# Reshaping an antibody's contact with Enhancer of rudimentary homolog

Our target was Enhancer of rudimentary homolog from Tieghemiomyces parasiticus: MGNHTILLVQPKDSSTRTYYDFANVSLMCEAITAMYERRLKKLNPRSEHINYHIDDLRKFIDNFSDISALVFNAQTVSYLPHDREWIKNSIYNHLKRLAQK

Our starting binder was this antibody Fv: VH: EVQLVESGGSVVQPGRALRLSCAASGITLGDFAMYWVRQAPGKGLEWLGVIYGGSGSIYYADSVKGRFTISRDNSKNTLYLQMNSLRIEDTAVYYCAKSPSGRRINFGGMEVWGQGTTVTVSS VL: QSVLTQPRSVSGSPGQSVTISCTGTSSDGVRLDFVSWYQQHPGKAPKFMIYDVSKRASGVPDRFSGSKSGNTASLIISGLQAEDEADYYCSSVTISGKSVFGGGTQLTVL

Predicted starting complex, target first:
Amino acid sequence: MGNHTILLVQPKDSSTRTYYDFANVSLMCEAITAMYERRLKKLNPRSEHINYHIDDLRKFIDNFSDISALVFNAQTVSYLPHDREWIKNSIYNHLKRLAQK
Amino acid sequence: EVQLVESGGSVVQPGRALRLSCAASGITLGDFAMYWVRQAPGKGLEWLGVIYGGSGSIYYADSVKGRFTISRDNSKNTLYLQMNSLRIEDTAVYYCAKSPSGRRINFGGMEVWGQGTTVTVSS
Amino acid sequence: QSVLTQPRSVSGSPGQSVTISCTGTSSDGVRLDFVSWYQQHPGKAPKFMIYDVSKRASGVPDRFSGSKSGNTASLIISGLQAEDEADYYCSSVTISGKSVFGGGTQLTVL
Repeated sequence: MGNHTILLVQPKDSSTRTYYDFANVSLMCEAITAMYERRLKKLNPRSEHINYHIDDLRKFIDNFSDISALVFNAQTVSYLPHDREWIKNSIYNHLKRLAQK
Repeated sequence: EVQLVESGGSVVQPGRALRLSCAASGITLGDFAMYWVRQAPGKGLEWLGVIYGGSGSIYYADSVKGRFTISRDNSKNTLYLQMNSLRIEDTAVYYCAKSPSGRRINFGGMEVWGQGTTVTVSS
Repeated sequence: QSVLTQPRSVSGSPGQSVTISCTGTSSDGVRLDFVSWYQQHPGKAPKFMIYDVSKRASGVPDRFSGSKSGNTASLIISGLQAEDEADYYCSSVTISGKSVFGGGTQLTVL
């Protein structure tokens, strides 16, 4: 169970703006992580394992010209906006929970 | 069985350079985060730096940044520490270590250690 | 001062429990979410004991456990045995990708 989440990205210039939607914040976090890991696999096609530090992923997120999230709030019946730093922290907490299970 | 064996430690004069090696067996070194750690006589452990297998990122302790360089040769399954402009304070046992198995993102941990190689800097 | 603070020494009698603390300062961005603990006997390499705060490394007896409360991580050794006499180090990762060790704690078994 979670709040509907819209990820707004602009990798480069304004012509590259797009969005993705997710059933919850955790799925958004997994999608962004998967984007980075897919890039690592392309850069290291012979590696059987991907190993990186959270700082590497944060730098990947920082390379987007723009990135933000809209998360549905049932109390206000509206989407609350969240910036790049919130997204980075959400991904850290998501990955921490997975590592600690 | 995973083993890490350091070599290259010797007695050298201040200002000289020295390259340490860490030979890995039982693993593919490039799949892990690999660390260098040192311990001066009678002192605690001092983290020196790390190279990550997937990203290739390298991080250094402030105390050695600019003087020490971490590298690896995946074809030889060997990690290196190039130490330049050595000082008396660099006298220590130098260890290499590897990250835990089965983790894609590294939150730390030095699972397997070598036996260490001794560097003595004296005039 | 050290970014991770440990007591210089602790002691206990065989069969008792001891706790070794590891306190971080938030000013350097040190995260205690992933503290690891290492045991070192004289003349030997450190041994991996606890990681991710509370997970035991392979082959480590159940009498070793780890926990965290606030900005302090703890290594708890119950049923103290003579061979537990050693130096103990905590370690953690900063947000910038660097690791740090605590200053170490000498455990004496009386």

The site combined a target loop, I50 to H53, with helical surfaces around E37, I54 to K59, and N89 to A99. Binder residues are marked VH or VL, unmarked residues are the target's, and numbering is sequential along each chain. All the structures and outcomes you will meet were computed, not measured. Each mutant was compared with the parent sequence, meaning the best design up to then.

## Mutant 1

Carrying VH G54M and VL D33Q, the binder was predicted to be much weaker than the parent sequence. VH G54 had hydrogen-bonded through its backbone to N44 and N51, while VL D33 had formed a salt bridge with K96 and a hydrogen bond with Y92. Losing that charge may have mattered, but no reliable complex emerged to inspect.

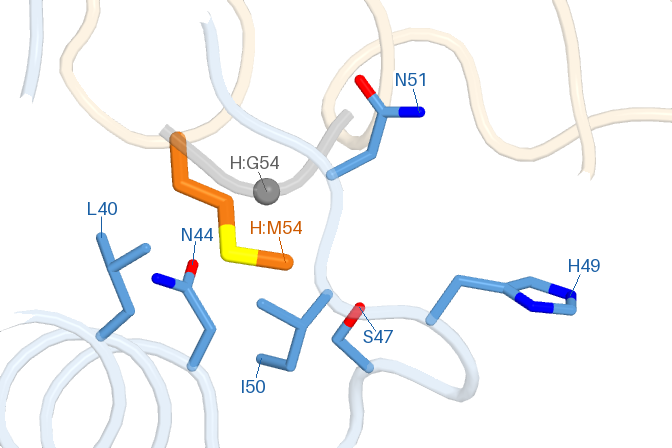
VH G54M near target N44, I50 and N51, with the old side chain gray, the new one orange and target residues blue. Dashes in these pictures mark polar contacts in a single prediction; the text follows the consensus of the predictions, so the two can differ.

## Mutant 2

Introduced together, VH G54S and VH R104F were neutral for predicted binding. The serine kept the backbone bonds and added packing against L40, I50 and N51. In CDR-H3, phenylalanine gave up the E37 salt bridge but lay against E37 and I50. Gains and losses perhaps cancelled, and the parent sequence stayed.

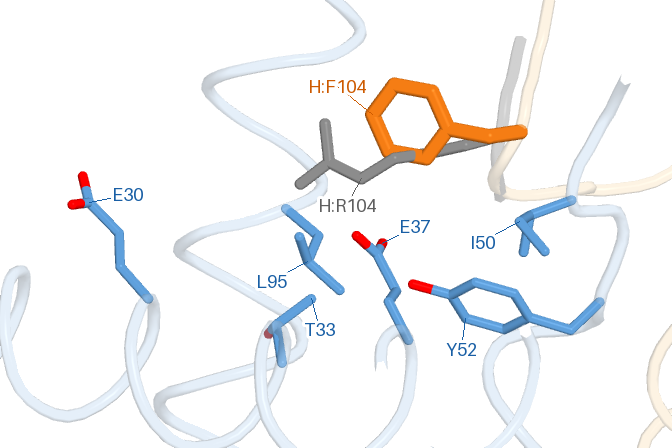
VH R104F near target E37, I50 and Y52.

## Mutant 3

When VH S55D and VL D33S went in, modelled binding was greatly weakened. VH S55 had hydrogen-bonded to D56, so aspartate risked repulsion there, while serine at VL 33 could not offer K96 a charge. Without a dependable pose, both explanations remained inferences.

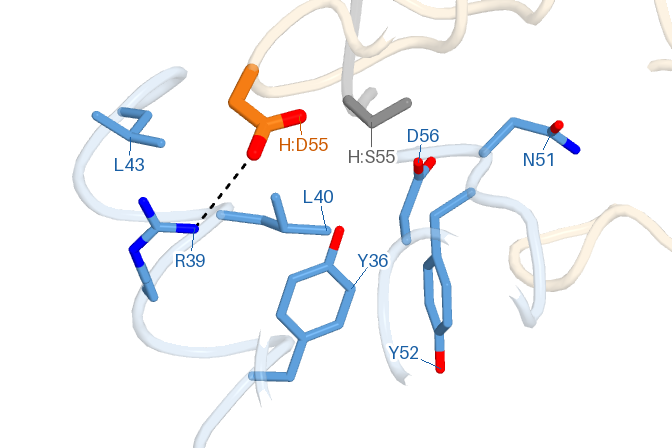
VH S55D near target N51, Y52 and D56.

## Mutant 4

With VH A33P and VL K55I, T94N and I95V, we had a weaker predicted binder. VL K55 had hydrogen-bonded to the A99 backbone, which an isoleucine side chain cannot do. The other positions had only grazed the target, and the mutant's placement was too uncertain to assign blame.

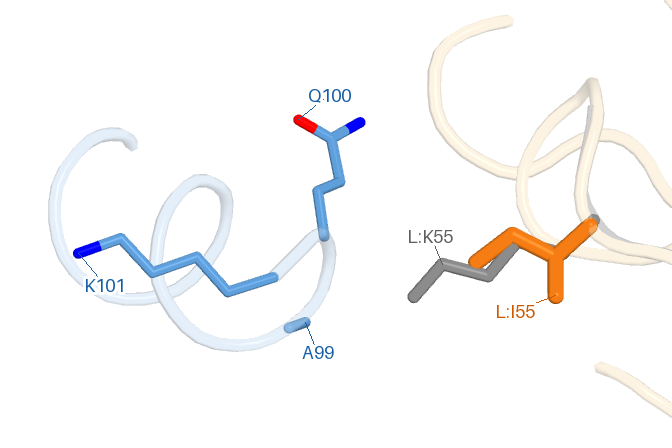
VL K55I near target A99, Q100 and K101.

## Mutant 5

The combination of VH D31N, G53N and G54W with VL K55H made little difference to computed binding. The pose shifted, and the tryptophan settled against L40, N44, Y52 and D56. Hydrogen bonds from VH 31 to S47, VL 55 to A99, and VH S57 and VH Y59 to D56 disappeared, possibly offsetting that packing. We kept the parent sequence.

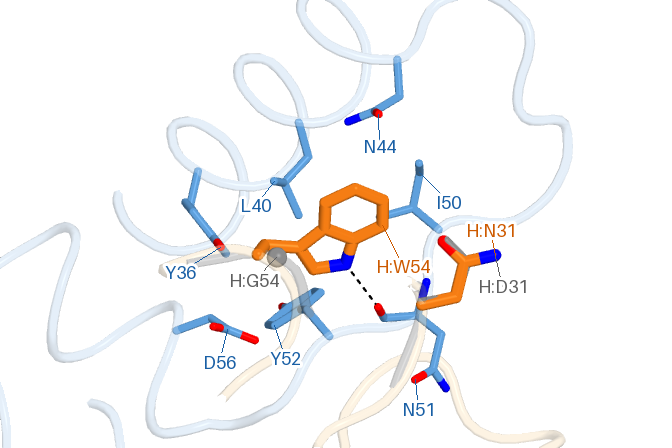
VH G54W and D31N near target L40, N44 and N51, with the old binder laid onto the new pose.

## Mutant 6

When VH Y52F joined VL S96P and G97K, predicted binding was weakened. VH Y52 had rested on the target's Y52 and H53, and the two CDR-L3 residues had brushed D55 and H53. Removing a hydroxyl or stiffening that loop might have hurt, but the modelling gave no trustworthy arrangement.

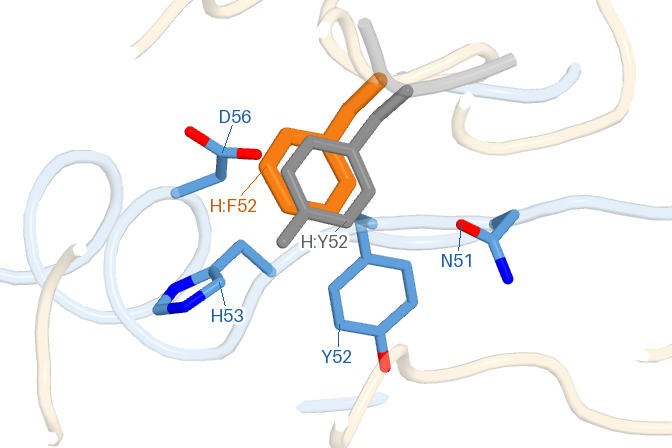
VH Y52F near target Y52, H53 and D56.

## Mutant 7

Carrying VH D31E, G53Q and N106D plus VL I95P, the binder was expected to be stronger. VH E31 and VH Q53 both bonded to N51 through their backbones, although the S47 bond was lost. VH D106 kept its backbone pairing with Y52, and the backbone of VL P95 reached R58. Better main-chain fit plausibly helped, and all four changes entered the parent sequence.

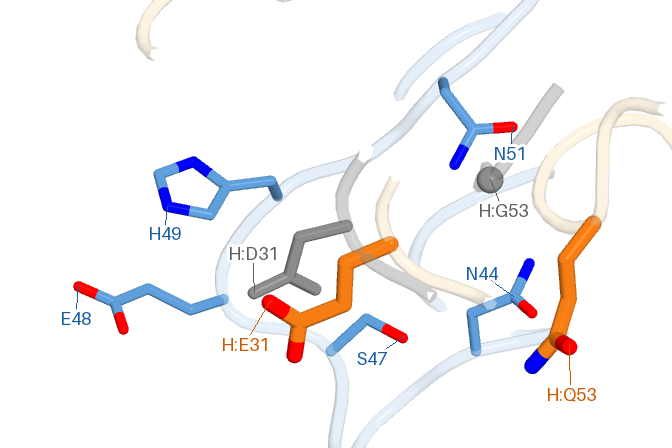
VH D31E and G53Q near target S47, H49 and N51.

## Mutant 8

Together, VH R104L and F107L were a large setback for predicted binding. The arginine had formed salt bridges with E30 and E37, and the phenylalanine had covered L95 and A99. No credible pose remained. Since mutant 2 had tolerated losing the arginine, suspicion leaned toward VH F107L, without proof.

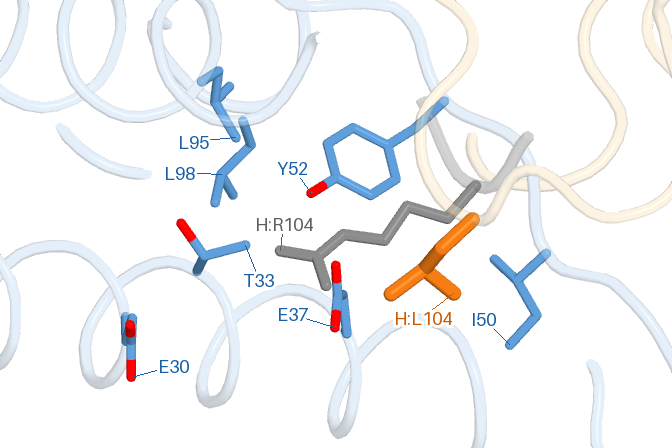
VH R104L near target E30, E37 and I50.

## Mutant 9

When VH R104K, VH I105V and VL V93L were introduced, modelled binding improved. Lysine gave up E30 but kept the E37 salt bridge, lay against I50 and paired its backbone with Y52, despite the like charge of nearby K41. Valine still packed against Y52 and I54, while VL L93 made only glancing contact. CDR-H3 may have sat better along the target loop, and all three changes were carried forward.

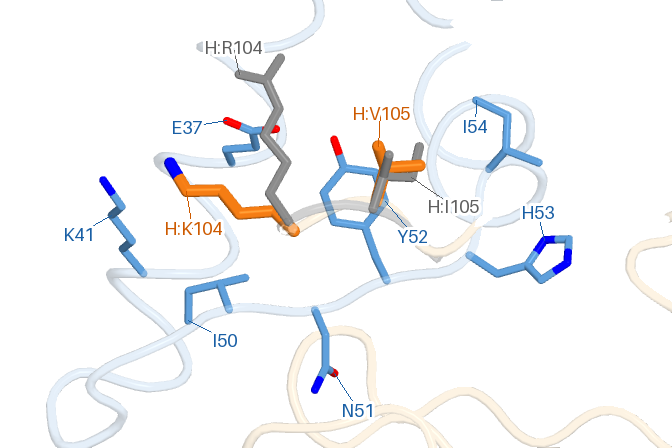
VH R104K and I105V near target E37, I50, Y52 and I54.

## Mutant 10

With VH E31I, F32Y and K104R plus VL D33E, the prediction was for a weaker binder. Arginine regained E30 but lost the I50 packing, and VH 30 and VH 32 lost backbone bonds to N51. VL E33 preserved the K96 salt bridge. A looser hold on the target loop may have outweighed the extra charge pair.

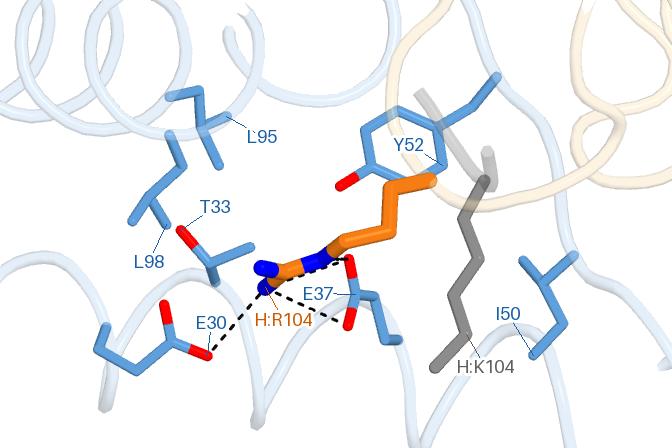
VH K104R near target E30, E37 and I50.

## Mutant 11

Introduced into the parent sequence, VH F32Y and Y52T improved computed binding. The smaller threonine kept contact with H53 and hydrogen-bonded to D56, while VH Y32 only skimmed N51. Neighbouring VH Q53 gained packing against N51 and Y52 and a hydrogen bond to N51, perhaps using room the old ring had vacated. Both changes were kept.

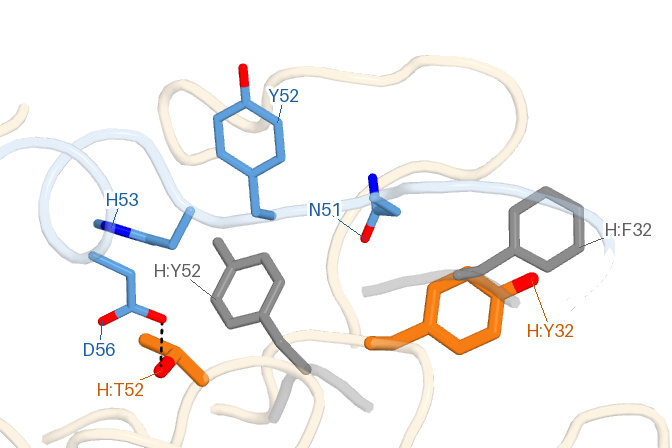
VH Y52T and F32Y near target N51, H53 and D56.

## Mutant 12

When VH T52F, VH Q53G and VL G29S were made, predicted binding fell sharply. Phenylalanine touched H53 but lost the D56 bond, and glycine surrendered the glutamine's contacts with N51, Y52 and H53. VL 29 had no lasting contact before or after, so the two CDR-H2 changes were the likelier cause.

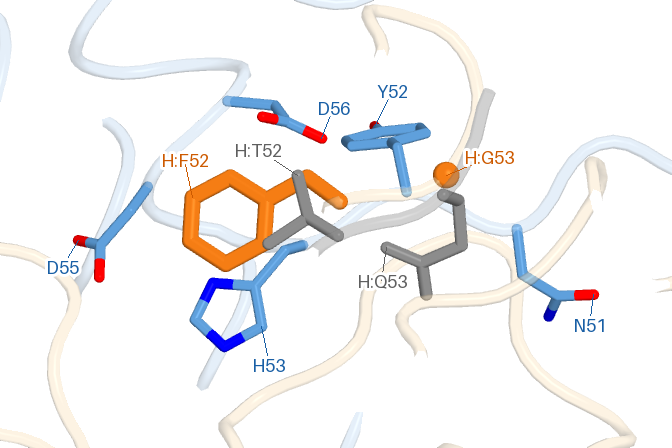
VH T52F and Q53G near target N51, Y52, H53 and D56.

## Mutant 13

Carrying VH E31L, VH R103S and VL L93Q, the binder was modelled as far weaker. VH 31 still brushed N51, VH 103 kept its backbone bond there, and VL Q93 even gained hydrogen bonds to H53 and D55. These contacts did not explain the drop.

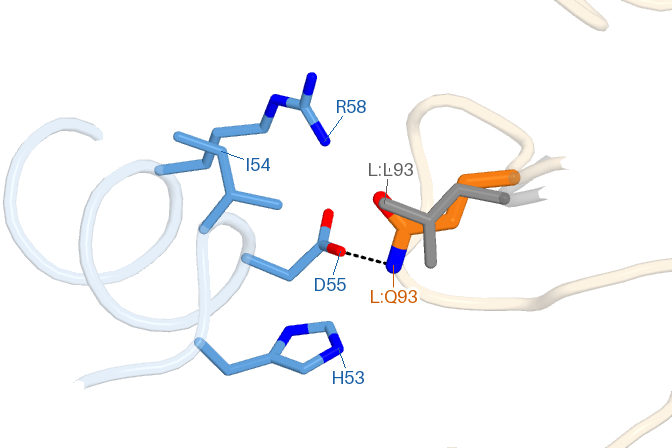
VL L93Q near target H53, I54 and D55.

## Mutant 14

As a group, VH Y59I and F107V with VL F34Q and L93I were a major setback for predicted binding. Three aromatic rings went at once: VH Y59 had lain against D55 and K59 and bonded to D56, VH F107 had covered I54 and L95, and VL F34 had met Y92, K96 and A99. Lost packing was a plausible cause, though no convincing complex was found.

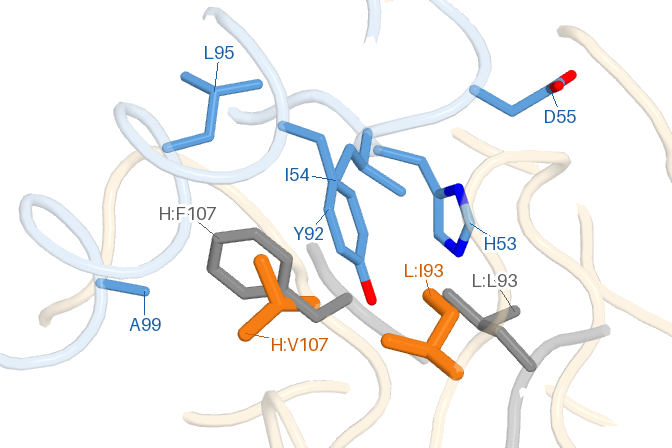
VH F107V and VL L93I near target H53, I54 and L95.

## Mutant 15

When VH Y35K, VH F107Y and VL G97D were introduced, computed binding was greatly weakened, again without a reliable pose. Tyrosine may have pushed a hydroxyl into the nonpolar I54 and L95 patch. The other changes put charges near H53 and D55, which those positions had only grazed, so either could also have contributed.

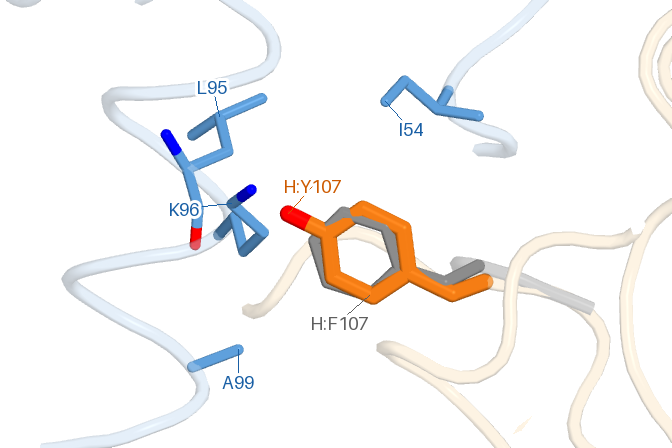
VH F107Y near target I54, L95 and A99.

## What the predictions favored

The best design was mutant 11, predicted to bind far better than the start, with a confidently modelled interface. It combined VH D31E, F32Y, Y52T, G53Q, R104K, I105V and N106D with VL V93L and I95P.

Its sequence was: VH: EVQLVESGGSVVQPGRALRLSCAASGITLGEYAMYWVRQAPGKGLEWLGVITQGSGSIYYADSVKGRFTISRDNSKNTLYLQMNSLRIEDTAVYYCAKSPSGRKVDFGGMEVWGQGTTVTVSS VL: QSVLTQPRSVSGSPGQSVTISCTGTSSDGVRLDFVSWYQQHPGKAPKFMIYDVSKRASGVPDRFSGSKSGNTASLIISGLQAEDEADYYCSSLTPSGKSVFGGGTQLTVL

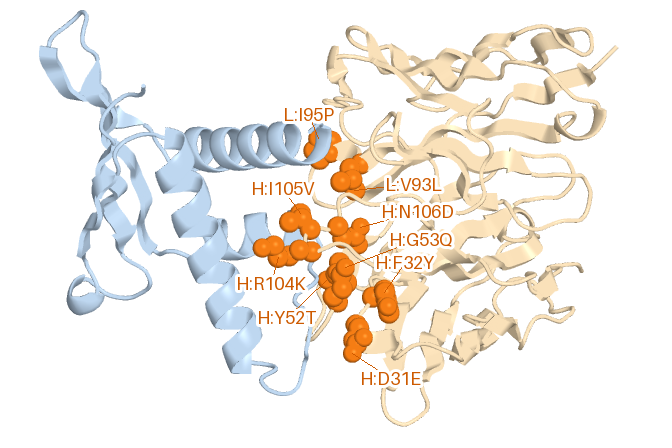
The whole final complex, with the target pale blue, the binder pale orange and side chains differing from the start as orange spheres.

Although no change was tested alone, the predictions favored a close fit along N51 to I54, with backbone bonds from VH R103, VH K104 and VH D106. They favored lysine at VH 104 facing E37 and I50, and nonpolar VH V105 and VH F107 against I54 and L95. In CDR-H2, they favored a small hydroxyl residue at VH 52 and glutamine at VH 53, with VH S57 and VH Y59 also bonding to D56. On the helix bearing Y92 and K96, they favored acidic VL D33 beside aromatic VL F34.

They argued against replacing VH F107, neutralizing VL 33 or putting phenylalanine at VH 52, since every mutant that did so fared worse, and perhaps against an acid facing D56. Extra salt bridges or hydrogen bonds did not guarantee better predicted binding.